The starting design is a helical minibinder of 94 residues that lays its second and third helices against a largely helical surface of nickel superoxide dismutase.

Target sequence: MFNLIAFLKPRTAHAHCDIPCGIYDPVVAKIAAQTVQKMVLRMQSLEAPQPGAPSPERQTYANTFARYITVKEEHAEKCKEELRILWADYAWPNTDANEIAAKFNAALKLAGQCKQTVSMENAEALVAACDDIASAFWATKSVEYSDPNAAARYGA

Starting binder sequence: QHIDFAALTIKQFRVAGETFLRVVREAIKGAKGGTKELLEMTARSLENLLDFDDDVSADDFRDMQQNLKRLVKAFDRQYYAGYEQYLIEVLKHH

Predicted structure:
């Protein structure tokens, strides 16, 4: 049966062009996704100055918003880059390539959507998509996945 | 080609900022959900950034130029590819 996913990955990701580090952990992508989620929370919690507020207060608000949107964009992109590295460079032994590709495509799409929106739904879905990938990754090593410190890391 | 935001005069900064605010307000009309929320927040941020007097200190103005840069770059990358190029053309007439 024809497998389009194999044509998208194997030859362009061949390790002989890049020497892989050999150490992979999906948590790197998840931390970036949680940073996106945190920026959405901070943006949605940011209080605009009252009408007539002094210029320093108005400028502080504008600066804070600009910093939040920048961090959100940068970490959504970092999340995508870490996901692409894991997808391309890890061997994914004993897995269905179509199922793995579906997980990565879903996560990459959600990361892109998070750049273009302020949406806690999208940010939470991105974090969940990273957890789905992490579960699949650790299953290849016969490890039951958990991230017991995720809530403390997020710090809501 | 990129804008040198640190070289913008106050007049050019106001032109760039007011033009951007106008574009964002138009984009809000056709937007929904989380995209609309992002654009509304961007418009609000621009309104506050542009509410200043011409006697602003050089240090404060430098910070404002950096803030405008962040918003323009984010908008170009996230929502409207080519927006920075459009803004360059607008600034050539000022």
């Amino acid at each position: 049966m024809f497998n389009l996913i194999a044509f998208l990955k194997p030859r362009t990701a061949h390790a002989h062009c890049d020497i892989p580090c050999g150490i992979y952990d999906p948590v790197v992508a998840k931390i970036a996704a949680q940073t996106v989620q945190k920026m959405v929370l901070r943006m949605q919690s940011l209080e605009a100055p009252q009408p007539g507020a002094p210029s320093p207060e108005r400028q502080t608000y504008a600066n804070t918003f600009a910093r939040y949107i920048t961090v959100k964009e940068e970490h959504a992109e970092k999340c995508k880059e870490e996901l692409r590295i894991l997808w391309a460079d890890y061997a994914w032994p004993n897995t269905d390539a179509n199922e793995i590709a579906a997980k990565f495509n879903a996560a990459l799409k959600l990361a892109g959507q998070c750049k273009q929106t302020v949406s806690m739904e999208n940010a939470e879905a991105l974090v969940a998509a990273c957890d789905d990938i992490a579960s699949a990754f650790w299953a290849t090593k016969s490890v039951e996945y958990s991230d017991p410190n995720a809530a403390a890391r997020y710090g809501a | 080609q990129h804008i040198d935001f640190a070289a913008l005069t106050i007049k050019q900064f106001r032109v760039a900022g007011e033009t951007f605010l106008r574009v964002v307000r138009e984009a809000i009309k056709g937007a929904k959900g989380g995209t609309k929320e992002l654009l509304e927040m961007t418009a609000r941020s621009l309104e506050n950034l542009l509410d200043f007097d011409d006697d602003v200190s050089a240090d404060d103005f430098r910070d404002m130029q950096q803030n405008l840069k962040r918003l323009v770059k984010a908008f170009d990358r996230q929502y409207y590819a080519g927006y920075e190029q459009y803004l360059i053309e607008v600034l050539k007439h000022h």

On binder helix 2, Leu38 and Met41 cover a mostly nonpolar patch that includes target Met43, Phe65, Ile69 and Val118. Further along, binder Asn48 and Asp51 make polar contacts with target Arg58. Helix 3 sets Leu71 against target Phe65 and Ala66, and Gln78 against target Glu73, Lys115 and Gln116.

All structures and effects on binding described here come from a prediction model, not from experiment. Each variant edits the binder and is compared with the parent, the best design so far.

What does Arg44Glu do on helix 2?

Result: Predicted binding is about the same, and the parent stays. Glutamate rests against target Ala48 and Tyr61, as arginine does, while binder Arg70 and Ala74 lose touch with target Arg67 and Ile69, respectively. Neither partner of position 44 is charged, which may be why reversing its charge matters little.

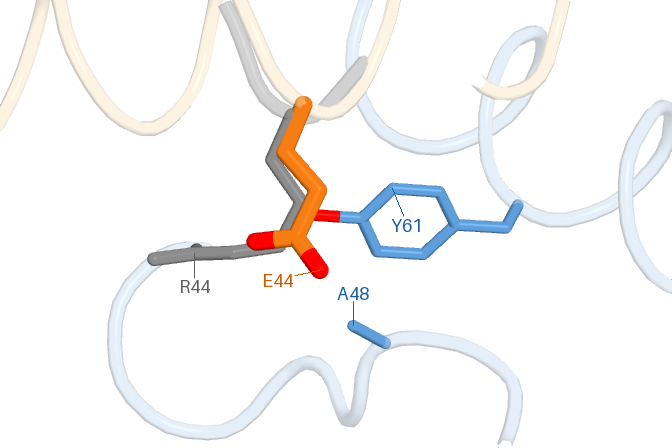
Arg44Glu beside target Ala48 and Tyr61, with the old side chain in gray, the new one in orange and target residues in blue. In every panel, a dashed line is a polar contact in that particular model; some don't hold up in repeat predictions, and the text doesn't count them.

How does Arg77Lys fare on helix 3?

Result: The edit is computed to be neutral and is not kept. Lysine still lies against target Glu73 but lacks arginine's salt bridge to it, suggesting that this ion pair contributes little.

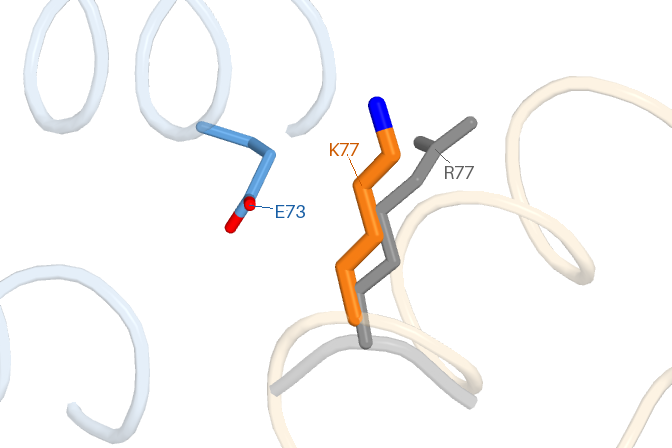
Arg77Lys with target Glu73.

What follows from Tyr79Phe on helix 3?

Result: The edit is predicted to stabilize the complex, and this variant becomes the parent. Tyrosine has no consistent contact with the target, whereas phenylalanine settles against target Gln116. Without its hydroxyl, the ring may be easier to bury there. The gain comes even though binder Arg77 loses its packing and salt bridge with target Glu73.

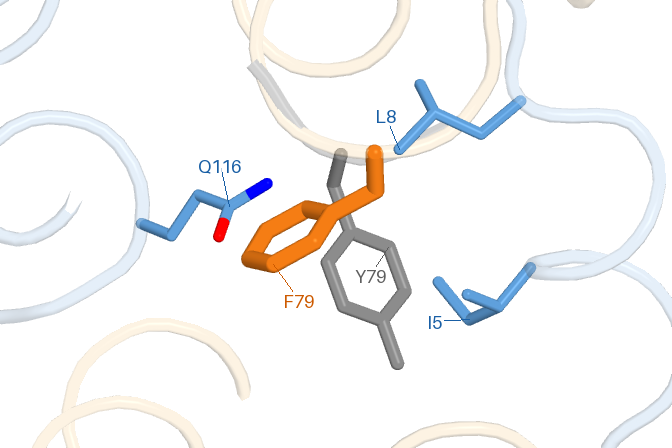
Tyr79Phe with target Ile5, Leu8 and Gln116, the old binder superimposed on the new pose.

What happens when Arg44Phe puts a ring on helix 2?

Result: Computed binding hardly moves, so the parent is retained. The ring keeps arginine's contacts with target Ala48 and Tyr61 and adds target Pro49. Meanwhile, binder Asn48 gives up its packing against target Pro49 and Tyr61, so the gain and loss may cancel.

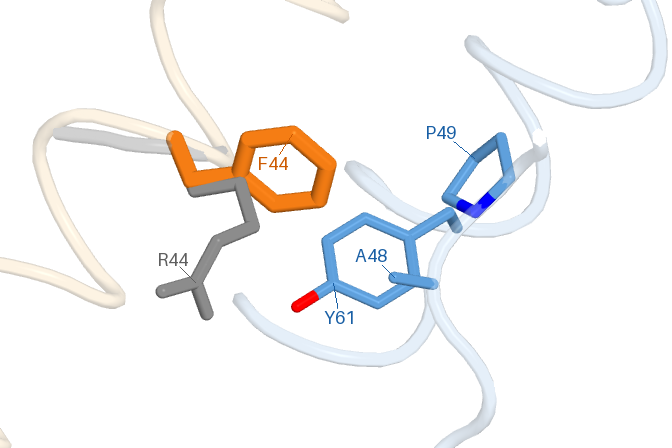
Arg44Phe among target Ala48, Pro49 and Tyr61.

And if Arg44Ala shortens the same side chain?

Result: The predicted stability of the complex is essentially unchanged, and arginine stays. Alanine no longer reaches target Ala48 and only grazes target Tyr61. The packing that a long side chain supplies here appears dispensable.

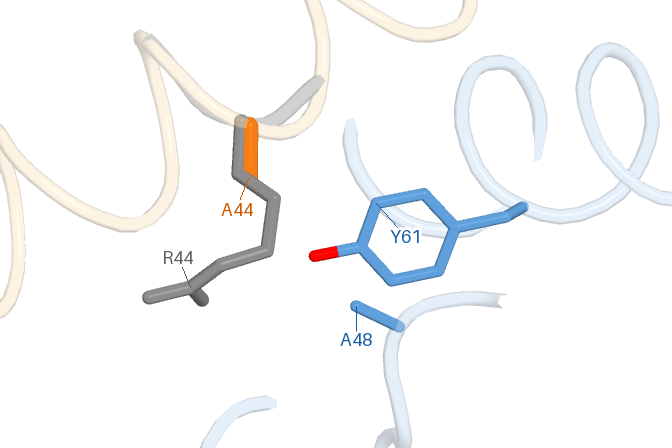
Arg44Ala near target Ala48 and Tyr61.

What is the effect of Met41Ala on helix 2?

Result: Predicted binding is much weaker, and the edit is dropped. Methionine spans target Met43, Gln44, Phe65 and Val118, of which alanine reaches only Phe65. Binder Arg44 also comes away from target Ala48 and Tyr61, although binder Arg77 regains its salt bridge with target Glu73. In this parent, removing the long nonpolar side chain may loosen the fit of the surrounding stretch of helix.

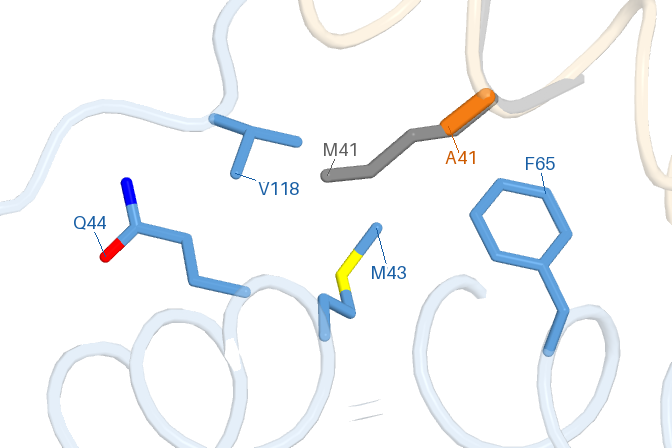
Met41Ala with target Met43, Gln44, Phe65 and Val118.

How does the complex respond to Asp51Thr, in the loop after helix 2?

Result: No clear change in binding is predicted, and the parent stands. Threonine preserves the packing and backbone hydrogen bond with target Arg58 but, being uncharged, loses the salt bridge. Elsewhere, binder Glu37 gains a hydrogen bond to target Gln44. Either the salt bridge is worth little or the new bond offsets it.

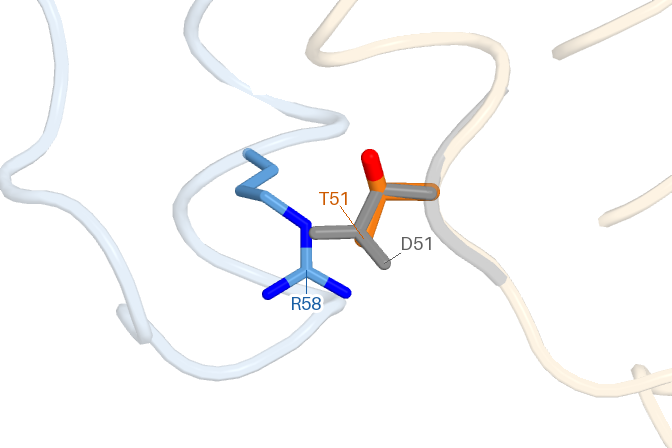
Asp51Thr next to target Arg58.

What comes of Ser45Ala on helix 2?

Result: The edit is computed to be favorable and joins Tyr79Phe in the parent. Both side chains touch target Phe65, but a methyl group plausibly suits that aromatic surface better than a hydroxyl does, and alanine also favors helices. Nearby contacts rearrange too. Binder Leu49 now meets target Ala62 as binder Asn67 leaves it, and Asn67 takes over from binder Arg70 in hydrogen bonding to target Asn63.

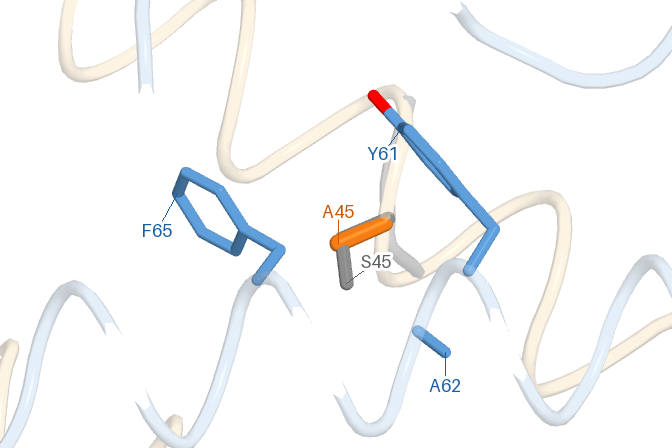
Ser45Ala with target Tyr61, Ala62 and Phe65.

How does Glu37Trp fare, early in helix 2?

Result: It is predicted to destabilize the complex and is discarded. Glutamate hydrogen bonds to target Gln44 and touches target Val118, while tryptophan lies against both without the bond. Binder Met41 also loses contact with target Gln44, though binder Thr42 gains one with target Phe65. The bulky ring may cost a polar interaction while disturbing its neighbor's fit.

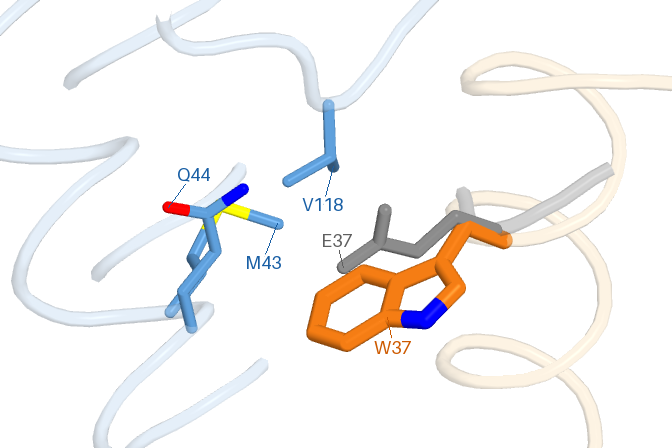
Glu37Trp beside target Met43, Gln44 and Val118.

What does Tyr86Ile do on helix 4?

Result: The variant is level with the parent in predicted binding and is not adopted. In the parent, tyrosine leans on Phe2 and Phe7 near the start of the target chain. Isoleucine makes no lasting target contact, so that aromatic packing seems to add little.

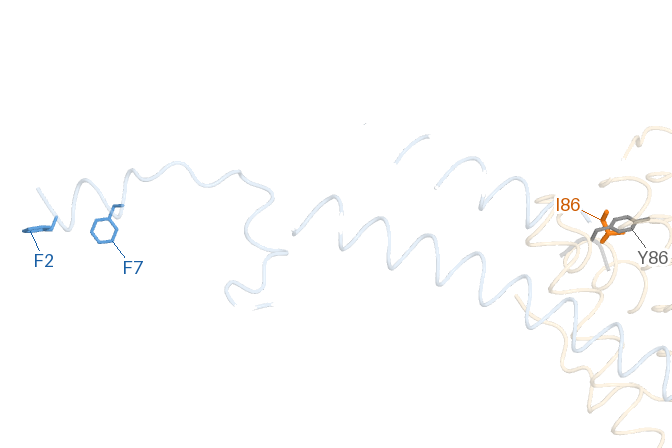
Tyr86Ile with target Phe2 and Phe7.

What about Tyr86His, a smaller and more polar ring?

Result: This too is computed to be neutral, and tyrosine remains. Histidine also fails to hold target Phe2 and Phe7, which supports the view that position 86 is peripheral.

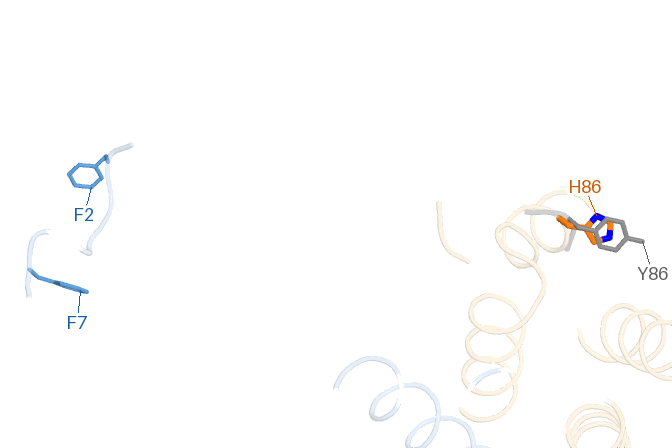
Tyr86His with target Phe2 and Phe7.

What follows from Leu49Glu, late in helix 2?

Result: The edit is computed to be unfavorable, so leucine stays. The backbone hydrogen bond to target Gln59 and the contact with target Ala62 both persist, and binder Gln78 gains a hydrogen bond to the backbone of target Lys115. These contacts do not explain the decline. One possibility is the cost of partly burying a charge against the methyl group of target Ala62.

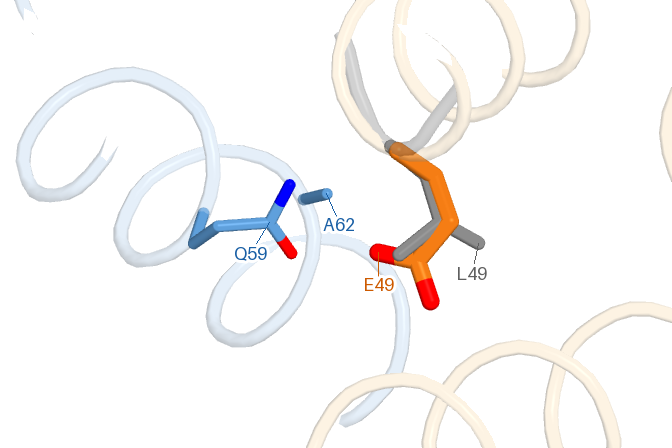
Leu49Glu near target Gln59 and Ala62.

How does Arg44Ala behave now that the parent carries Ser45Ala next door?

Result: Once more, predicted binding is about equal and the edit is left out. Contact with target Ala48 disappears and only a faint touch on target Tyr61 remains. The tolerance of position 44 thus holds in this background too.

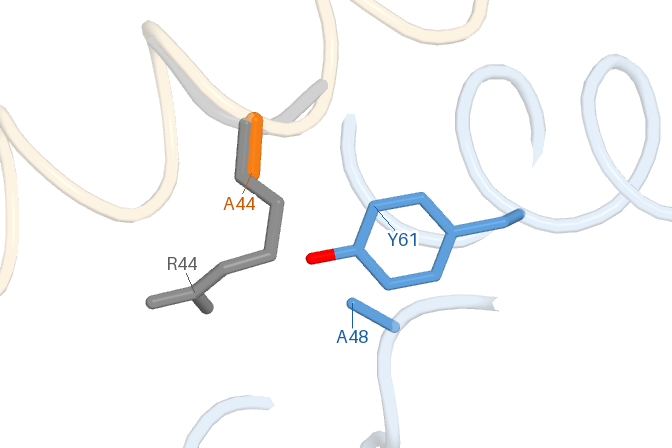
Arg44Ala alongside target Ala48 and Tyr61.

What is the effect of Asn67Thr on helix 3?

Result: The complex is predicted to be about as stable as before, and the parent is unchanged. Threonine reproduces asparagine's packing and hydrogen bond with target Asn63 and also touches target Ala62. Either small polar side chain seems able to fill the role.

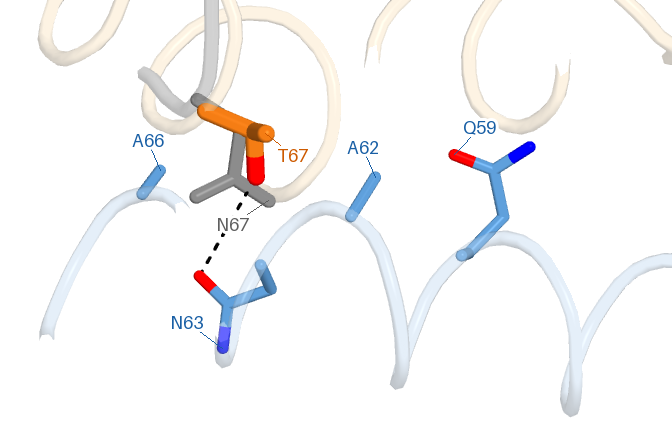
Asn67Thr with target Gln59, Ala62, Asn63 and Ala66.

What happens with Arg77Tyr on helix 3?

Result: The edit makes no appreciable difference to computed binding and is set aside. In this parent, arginine merely brushes target Arg11, Glu73, Glu74 and Lys115, and tyrosine brushes only Glu73. There appears to be little interaction here to lose.

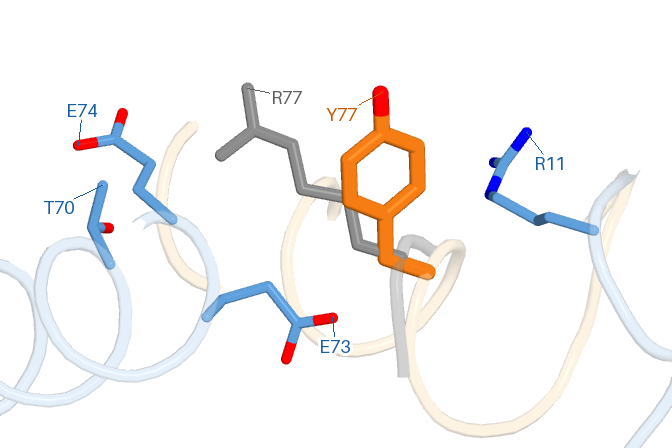
Arg77Tyr among target Arg11, Thr70, Glu73 and Glu74.

How does Leu49Asn fare on helix 2?

Result: Predicted binding holds roughly steady, and the parent keeps leucine. Asparagine maintains contact with target Ala62, though the backbone hydrogen bond to target Gln59 is lost. Since a neutral polar group is tolerated, glutamate's penalty probably reflects its charge or length more than polarity alone.

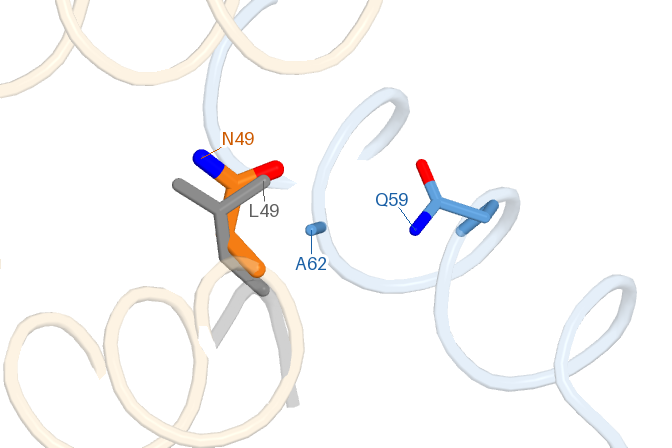
Leu49Asn near target Gln59 and Ala62.

What comes of Tyr83Leu on helix 4?

Result: Predicted binding is stronger, and the edit is carried into the parent. Neither tyrosine nor leucine makes a persistent contact with the target, so the contacts offer no explanation. An indirect effect on how helix 4 packs within the binder is possible.

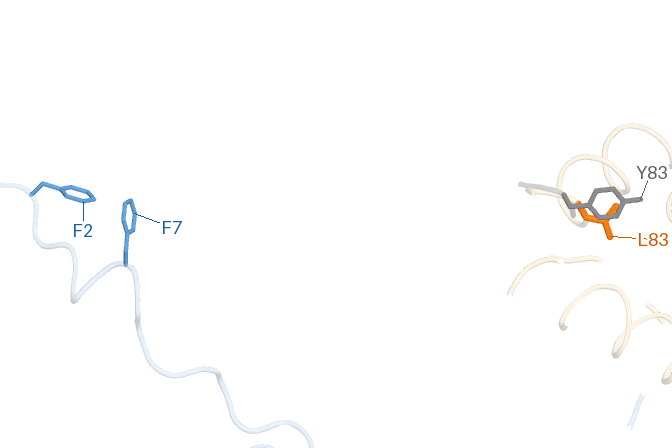
Tyr83Leu with target Phe2 and Phe7.

What does Met41Ser do on helix 2?

Result: It is computed to be about neutral, and methionine is retained. Serine keeps target Phe65 but loses target Met43, Gln44 and Val118, just as alanine does, so those losses alone cannot explain alanine's large penalty. Here binder Arg44 keeps its contacts, and the parent has acquired Ser45Ala + Tyr83Leu, which may make it more forgiving. Because both the parent and the replacement differ, the cause remains open.

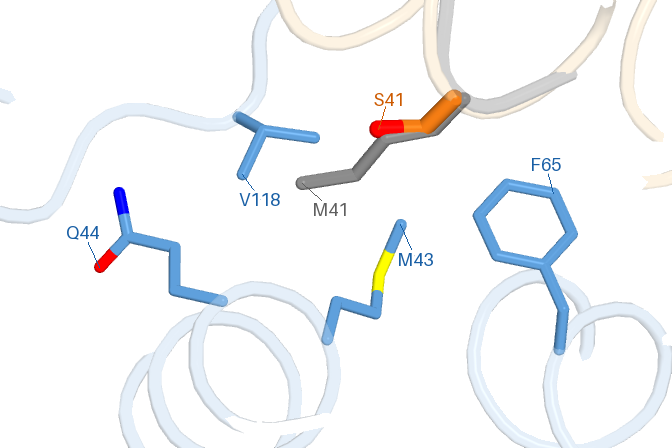
Met41Ser with target Met43, Gln44, Phe65 and Val118.

The best design overall carries Ser45Ala + Tyr79Phe + Tyr83Leu. Its predicted binding is much stronger than that of the starting design, and its interface is modelled with confidence.

Final binder sequence: QHIDFAALTIKQFRVAGETFLRVVREAIKGAKGGTKELLEMTARALENLLDFDDDVSADDFRDMQQNLKRLVKAFDRQFYAGLEQYLIEVLKHH

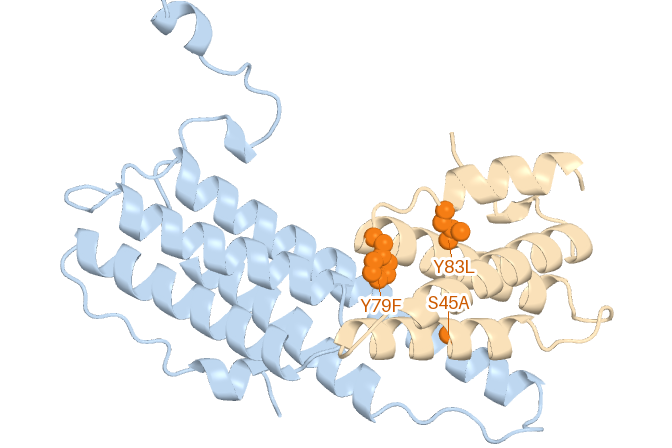
The whole final complex, with the target in pale blue, the binder in pale orange and the side chains changed by Ser45Ala + Tyr79Phe + Tyr83Leu as orange spheres.

For this target, the predictions favor a binder that covers target Phe65, Ile69 and Val118 with nonpolar side chains. Binder Leu38, Met41, Ala45, Leu71 and Ala74 provide that cover, although positions 38, 71 and 74 are judged from their contacts alone. Methionine is the safest choice at 41, even though one parent tolerates serine. The computed gains all replace a hydroxyl-bearing residue with a nonpolar one: a small alanine at 45 against target Phe65, a phenylalanine at 79 against target Gln116, and a leucine at 83 with no stable target partner.

Around this core, the models place hydrogen bonds from binder Gly34 to target Val118, from binder Thr35 and Gln78 to target Gln116, and from binder Asn48 to target Gln59. A small polar residue suits binder position 67, facing target Asn63. Binder positions 44, 51, 77 and 86 accept every replacement tried, and their salt bridges or outlying contacts seem to add little to predicted binding. The predictions argue against alanine at 41, a bulky tryptophan in place of glutamate at 37, and a negatively charged glutamate at 49.